User: The target is a radical SAM core domain-containing protein from a Patescibacteria bacterium, possibly just one domain of it: MKGETINVKNHANAIRILKKQGIEPSASFIIGSPTETRADILRTLKFIKKSQLRGFDIYVLTPLPGTPVWEYAKSRGLVSDQMDWSRLDVDFYQNHDRAVILSEELNRGDIYKLFLKFKREQKRRLAMYFIKNPLKISKYLIGVMERLMSN

The starting design is a 72-residue minibinder: MKIKIDGDNVIVTDDDGRVRIFNLSGPLAAVIARIDDKNVFLYKDKDGRVRVKVAKPEDLYKAFREIAEENR

A model of the two together, with the target as the first chain:
Amino acid sequence: MKGETINVKNHANAIRILKKQGIEPSASFIIGSPTETRADILRTLKFIKKSQLRGFDIYVLTPLPGTPVWEYAKSRGLVSDQMDWSRLDVDFYQNHDRAVILSEELNRGDIYKLFLKFKREQKRRLAMYFIKNPLKISKYLIGVMERLMSN
Amino acid sequence: MKIKIDGDNVIVTDDDGRVRIFNLSGPLAAVIARIDDKNVFLYKDKDGRVRVKVAKPEDLYKAFREIAEENR
């Protein structure tokens, strides 16, 4: 559980190191750990909002058979060796209504609402990019129009 | 895709050159990501080591079984 509370700091350090090496990474964040609170998740979102990250991805912790997280989930009655493995699907946006949630504080609806805050921030960063770089959106639209006119 | 494990960090470079960093510092870290039309499994094993497994989408359940077998 200790590592879950320092996840943002370790992630930030790795990003900083890669950027010093001339690599512009997209940070991939994981939410929904057992002891992670609403405040912890919102702190991660605040870090993202204040960051200069070019892009980021967001994932929800999911149990995998044969791992320590699976045994934790079994001890709470959240999974079984006989369960429908489709509930372990990789796409939380599509699977949010049946996904196994490991948070002790937050329910599936809470996790989904928080996840959507990250998705909205992703969209906001894309929109801000085109506002600051309007020529790039024009090039995209010109390319679309050229394809349509050549048909 | 290219994958590099550096402590609790997994650095994945996809075929388009996009670099992603995953941090797996928690003892219960586990995630499945879709990258280059494959399922990438990133997790902590029973010994606390960061592991990565890549599988085609059609092999999802085969990958689950293989991870389970490796950690027995």

Where do they meet?

Expert: Binder Val19 and Ile21 pair backbone to backbone with target strand residues Ser26 and Ser28. The next binder strand crosses target Ile30, Tyr59 and Leu64, and the binder's helix rests on target Pro65 and Trp85. All structures and effects here come from comparing computed predictions, not from measurements. Each step makes replacements in the parent, the best binder so far.

User: What does Leu28→Tyr + Phe64→Asp do?

Expert: Leu28 lies against target Pro34, Pro68, Val69 and Tyr72, and Phe64 against target Leu64, Pro65, Trp85 and Leu88. The pair is predicted to be deleterious and is dropped. Tyrosine keeps the same partners, but aspartate loses both leucines. A charge on this hydrophobic patch is the likely cost, though neither replacement is isolated.

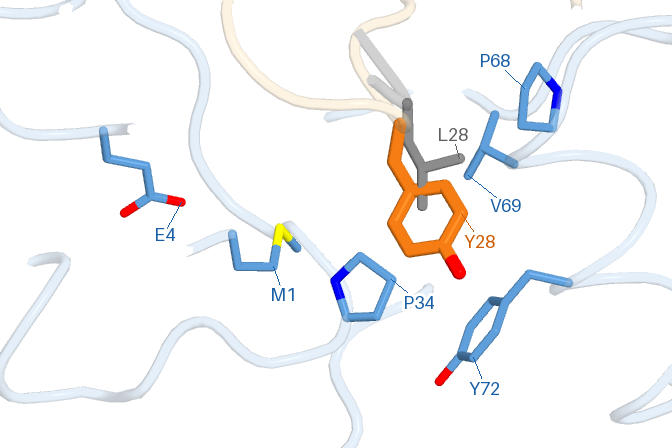
Leu28→Tyr near target Pro34, Pro68, Val69 and Tyr72, with the old side chain gray, the new orange and target residues blue. In every panel, a dashed line is a polar contact in that particular model; some don't hold up in repeat predictions, and the text doesn't count them.

User: And Tyr61→Arg?

Expert: This helix tyrosine leans on target Trp85. The step is predicted to be neutral, so the parent stays. Arginine also reaches Trp85, its long stem perhaps substituting for the ring.

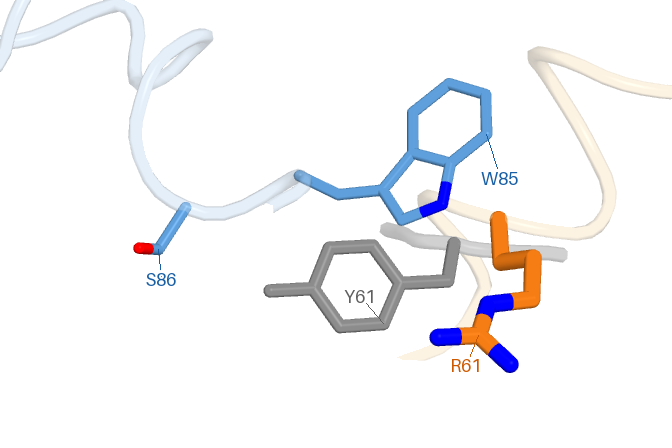
Tyr61→Arg beside target Trp85 and Ser86.

User: What about Asn39→Lys?

Expert: Asn39, on a strand, only grazes target Val90. The modelled interface improves, and Lys39 is carried forward. It forms a salt bridge with target Asp89, the probable source of the gain. Binder Ile32 shifts from target Val90 to Asp89, which binder Leu60 now touches too.

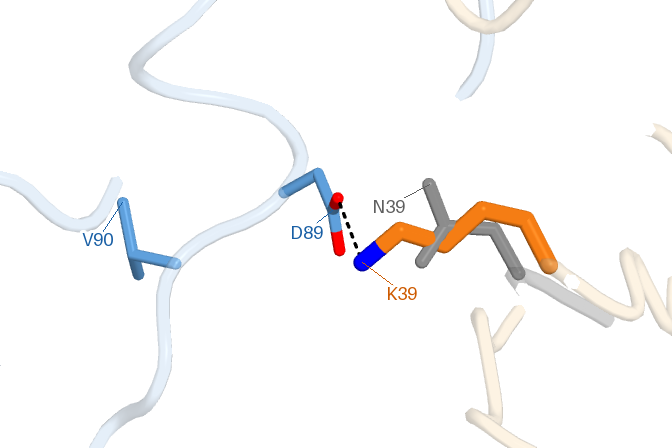
Asn39→Lys beside target Asp89 and Val90.

User: How does Asn9→Asp + Tyr61→Lys fare?

Expert: Asn9 skims target Asn10, His11 and Ala14, while Tyr61 contacts target Trp85 and Ser86. The predicted effect is neutral, and neither is kept. Lys61 trades that packing for a salt bridge to target Asp84, possibly an even exchange, and Asp9 stays peripheral.

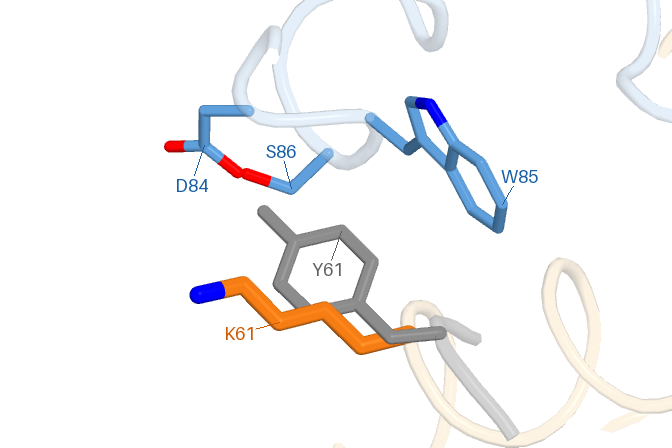
Tyr61→Lys with target Asp84, Trp85 and Ser86.

User: And Arg20→Asn?

Expert: Arg20, on the pairing strand, forms a salt bridge with target Asp57. The modelled interface holds level, and the parent stays. Asparagine loses the bridge, which seems dispensable, perhaps because binder Arg18 also pairs with Asp57.

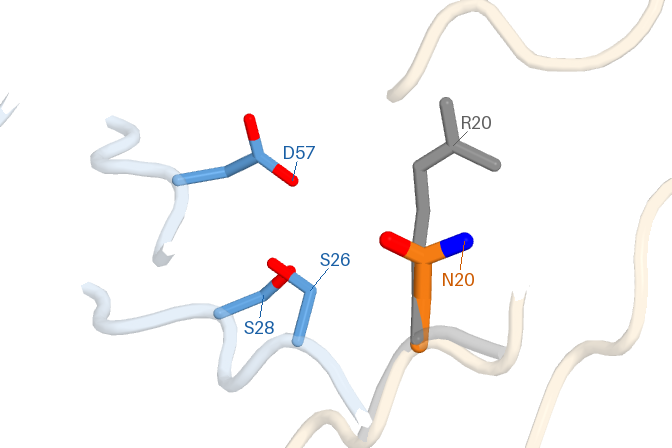
Arg20→Asn near target Ser26, Ser28 and Asp57.

User: What happens with Asn23→Asp + Val31→Pro?

Expert: Asn23 touches target His11, and Val31 sits on target Ile30 and Tyr59. The modelled interface deteriorates sharply, so both are discarded. The new residues keep those partners, but binder Ile21 and Ser25 lose hydrogen bonds to target His11 and Asn7. Proline lacks a backbone NH and may distort its strand, though the new charge could also contribute.

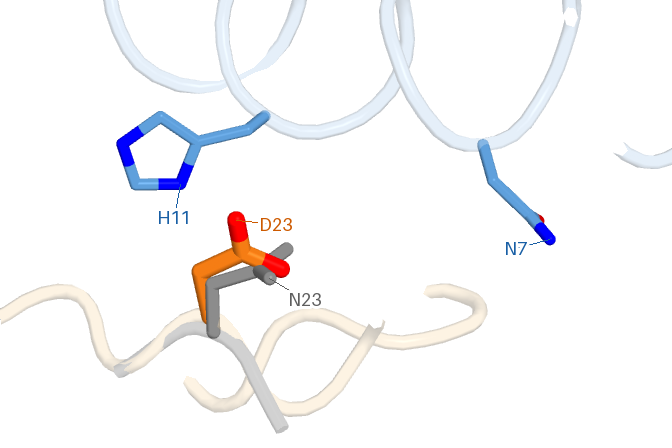
Asn23→Asp beside target Asn7 and His11.

User: What about Leu28→Val + Tyr43→Met?

Expert: Loop residue Leu28 spans target Pro34, Pro68, Val69 and Tyr72; strand residue Tyr43 meets target Leu64 and Thr67. The predicted effect is negative, and the parent stands. Methionine preserves its contacts, whereas valine retains only Val69, suggesting it is too short, although the two effects are not separated.

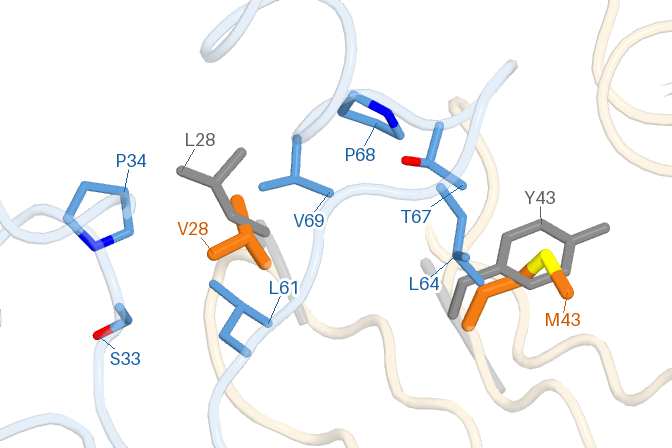
Leu28→Val + Tyr43→Met with target Pro34, Leu64, Thr67, Pro68 and Val69.

User: And Asn71→Arg?

Expert: Asn71, at the helix end, brushes target Gly66 and Thr67. The replacement is predicted to be neutral and is not kept. Arginine finds no lasting partner, which may be why.

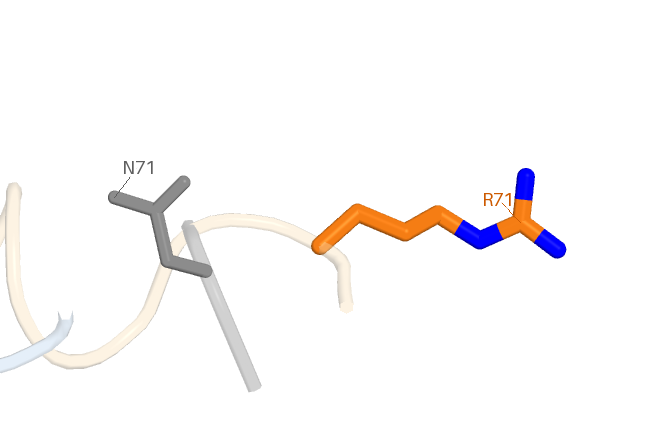
Asn71→Arg, with the old binder laid onto the new pose and no target residue close enough to draw.

User: What does Asn23→Gln + Phe64→Trp do?

Expert: Asn23 meets target His11, and Phe64 covers target Leu64, Pro65, Trp85 and Leu88. The pair is predicted to be deleterious and is dropped. Glutamine adds a hydrogen bond to the backbone of target Asn7, but tryptophan loses target Leu64, and binder Ala68 leaves target Pro65. The bulkier ring may displace the helix, though the pair cannot establish that.

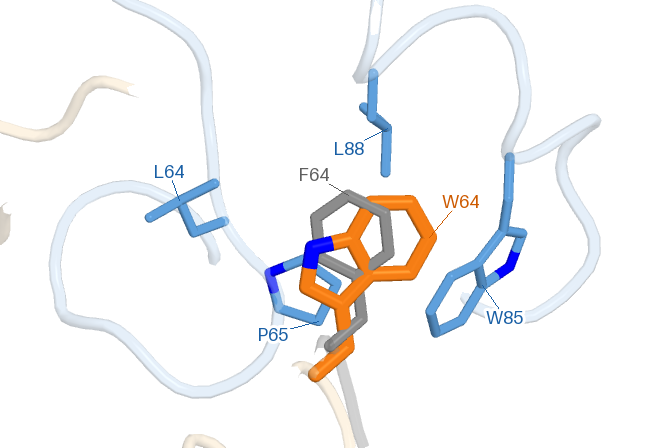
Phe64→Trp against target Leu64, Pro65, Trp85 and Leu88.

User: And Asn23→Val + Phe64→Leu?

Expert: The old contacts are again target His11 and the patch around target Trp85. The predicted effect is positive, and both enter the parent. Val23 touches target Asn10 and His11, while binder Leu64 keeps only Trp85. Valine suits strands and leucine suits helices, but the contacts do not explain the gain or assign credit.

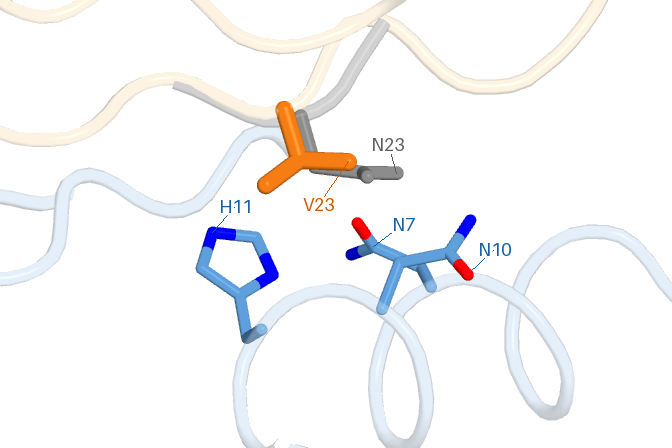
Asn23→Val beside target Asn7, Asn10 and His11.

User: How about Leu28→Tyr + Lys46→Phe?

Expert: Leu28 rests on target Pro34, Pro68, Val69 and Tyr72, while Lys46, in another loop, hardly reaches Pro68. The step is predicted to be beneficial, and both are kept. Tyrosine holds the same partners, and phenylalanine spreads over target Gly66, Thr67, Pro68 and Glu71. That added packing plausibly helps, though tyrosine may share the credit.

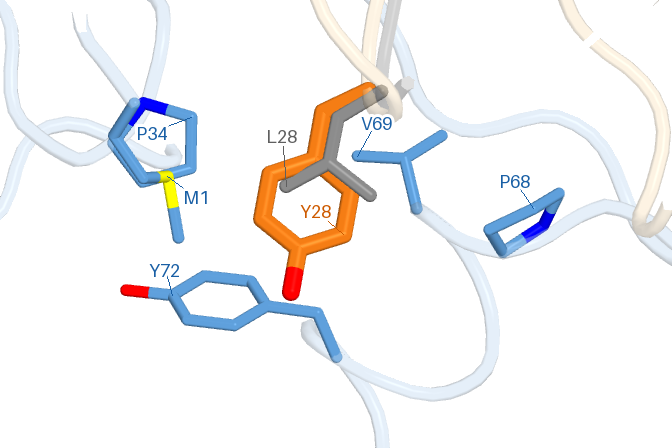
Leu28→Tyr among target Pro34, Pro68, Val69 and Tyr72.

User: What comes of Phe22→Glu + Asp45→Tyr?

Expert: Phe22 lies on target Ser28 and Tyr59; Asp45 grazes target Pro68. The predicted effect is strongly negative, so the parent stays. Tyr45 settles on Pro68, but Glu22 loses the ring's packing, and binder Arg18 loses its bonds to target Ser26 and Asp57. An acid probably suits this surface near Asp57 poorly, though Tyr45 may contribute.

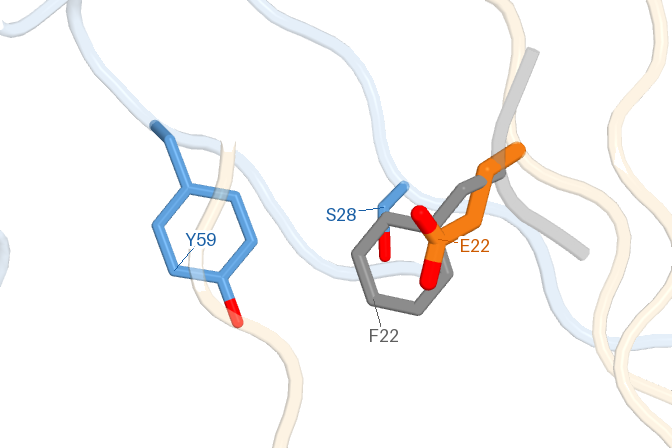
Phe22→Glu beside target Ser28 and Tyr59.

User: And Ile32→Ala + Asn71→Arg?

Expert: Ile32 contacts target Leu64 and Asp89, and Asn71 now hydrogen-bonds to the backbone of target Gly66. The modelled interface deteriorates, and neither is kept. Arg71 gains a salt bridge to target Glu71, while Ala32 makes only glancing contacts. Since Arg71 alone is neutral in an earlier parent, lost isoleucine packing is the likelier cause.

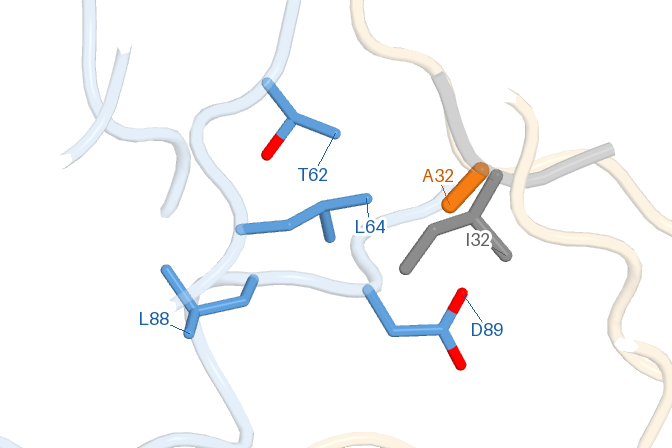
Ile32→Ala near target Thr62, Leu64, Leu88 and Asp89.

User: What about Val23→Gln + Arg72→Leu?

Expert: Val23 touches target His11, and terminal Arg72 skims target Gly66. The predicted effect is neutral, leaving the parent in place. Gln23 hydrogen-bonds to the backbone of target Asn7, with no evident net benefit, and Leu72 has no stable partner. This tolerance hints that tryptophan is the problem in Asn23→Gln + Phe64→Trp.

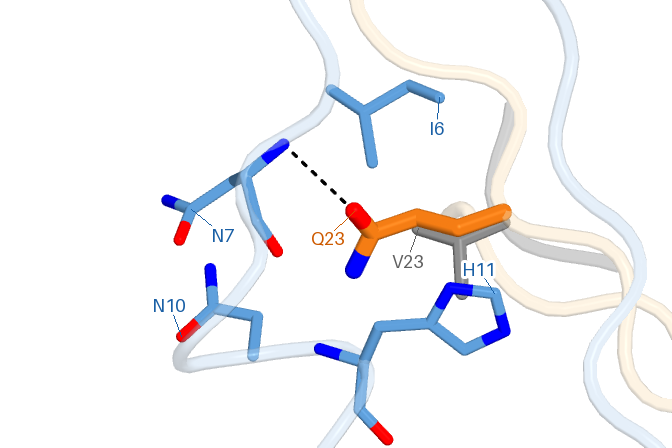
Val23→Gln with target Ile6, Asn7, Asn10 and His11.

User: How does Arg20→Ala + Lys39→Arg fare?

Expert: The old residues form salt bridges with target Asp57 and Asp89, respectively. The pair is predicted to be neutral and is not adopted. Arg39 keeps the Asp89 bridge and binder Arg34 joins it, while binder positions 18 and 20 both lose Asp57. Gains and losses may cancel.

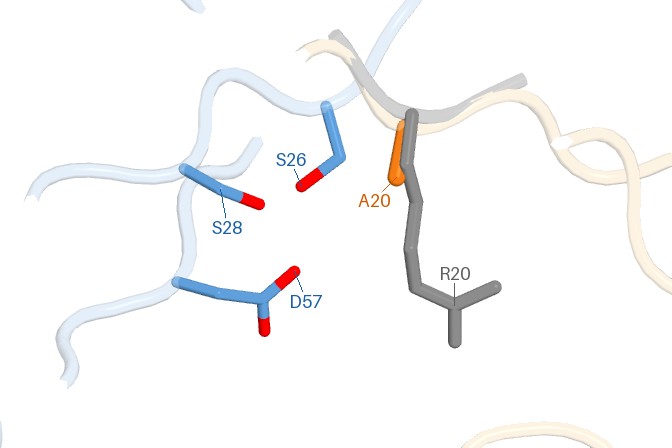
Arg20→Ala near target Ser26, Ser28 and Asp57.

User: And Phe22→Met?

Expert: Phe22 covers target Ser28 and Tyr59. The modelled interface fares about the same, so phenylalanine stays. Methionine keeps both partners and adds target Ile30, suggesting that a nonpolar chain can replace the ring.

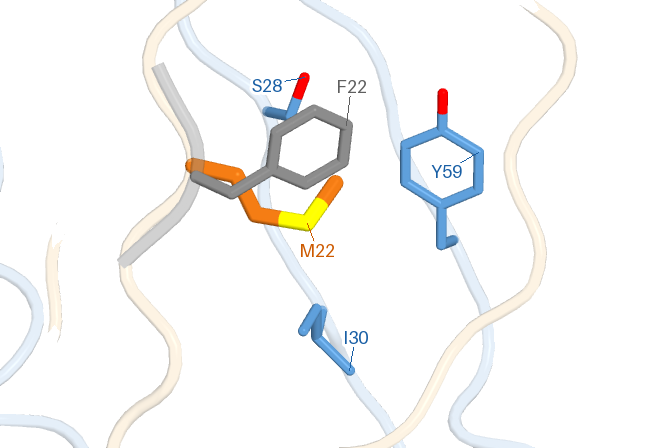
Phe22→Met against target Ser28, Ile30 and Tyr59.

User: What does Phe22→Trp + Val23→Ala do?

Expert: Phe22 again sits on target Ser28 and Tyr59, and Val23 on target His11. The predicted effect is neutral, and the parent stands. Those contacts persist, with Trp22 adding target Ile30 and Ala23 target Asn10, so both positions apparently tolerate different sizes.

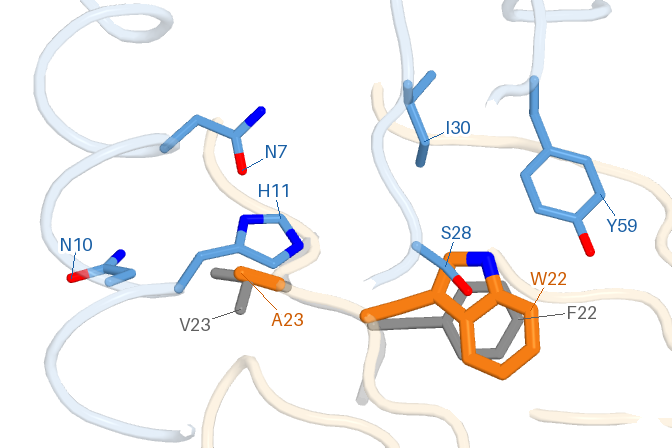
Phe22→Trp + Val23→Ala with target Asn10, His11, Ser28, Ile30 and Tyr59.

User: And Pro27→Ala?

Expert: This loop proline just brushes target Pro68. The step is predicted to be neutral and is not kept. Alanine is equally marginal, so the ring probably contributes little.

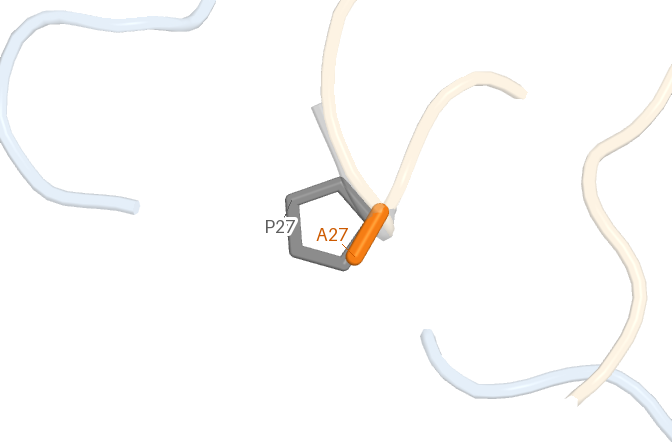
Pro27→Ala, with no target residue close enough to draw.

User: What about Tyr28→Phe + Phe46→Ala?

Expert: Tyr28 meets target Pro34, Pro68, Val69 and Tyr72; Phe46 covers target Gly66 to Pro68 and Glu71. The predicted effect is neutral, and the parent stays. Phe28 keeps its partners, while Ala46 gives up nearly all contact. Phe46 may therefore matter less than its packing suggests, unless Phe28 offsets the loss.

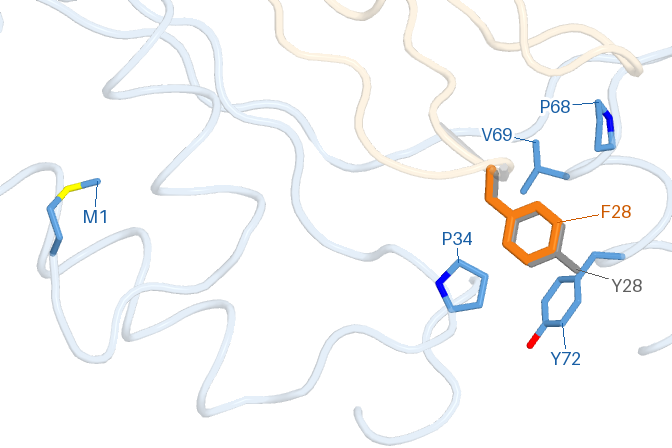
Tyr28→Phe among target Pro34, Pro68, Val69 and Tyr72.

User: Which design is best overall?

Expert: The one carrying Asn23→Val + Leu28→Tyr + Asn39→Lys + Lys46→Phe + Phe64→Leu. It is predicted to be far better than the start, with a confidently modelled interface: MKIKIDGDNVIVTDDDGRVRIFVLSGPYAAVIARIDDKKVFLYKDFDGRVRVKVAKPEDLYKALREIAEENR

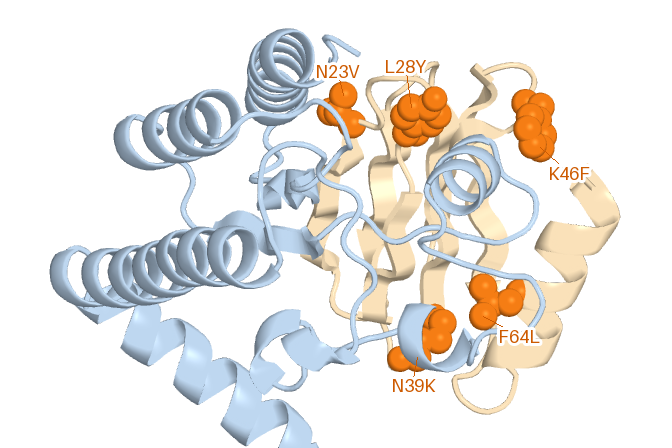
The final complex, with the target pale blue, the binder pale orange and side chains that differ from the start as orange spheres.

User: What does this target want from a binder?

Expert: The predictions favor a strand pairing with target Ser26 and Ser28 through binder positions 19 and 21, beside nonpolar packing from Val31 and Ile32 onto target Tyr59 and Leu64. They favor a positive charge at binder position 39, facing target Asp89, the only gain traced to a single replacement.

Elsewhere on the binder, they favor a large hydrophobic residue at 22, an aromatic ring at 28 against target Pro68 and Val69, and leucine at 64 on target Trp85, although the last two rest on paired replacements. Positions 20, 27 and 61 appear tolerant, 23 accepts several uncharged residues, and the ring at 46 may be optional.

The replacements to avoid, all inferred from pairs, are acids at 22 or 64, tryptophan at 64, proline at 31 and shortened side chains at 28 or 32.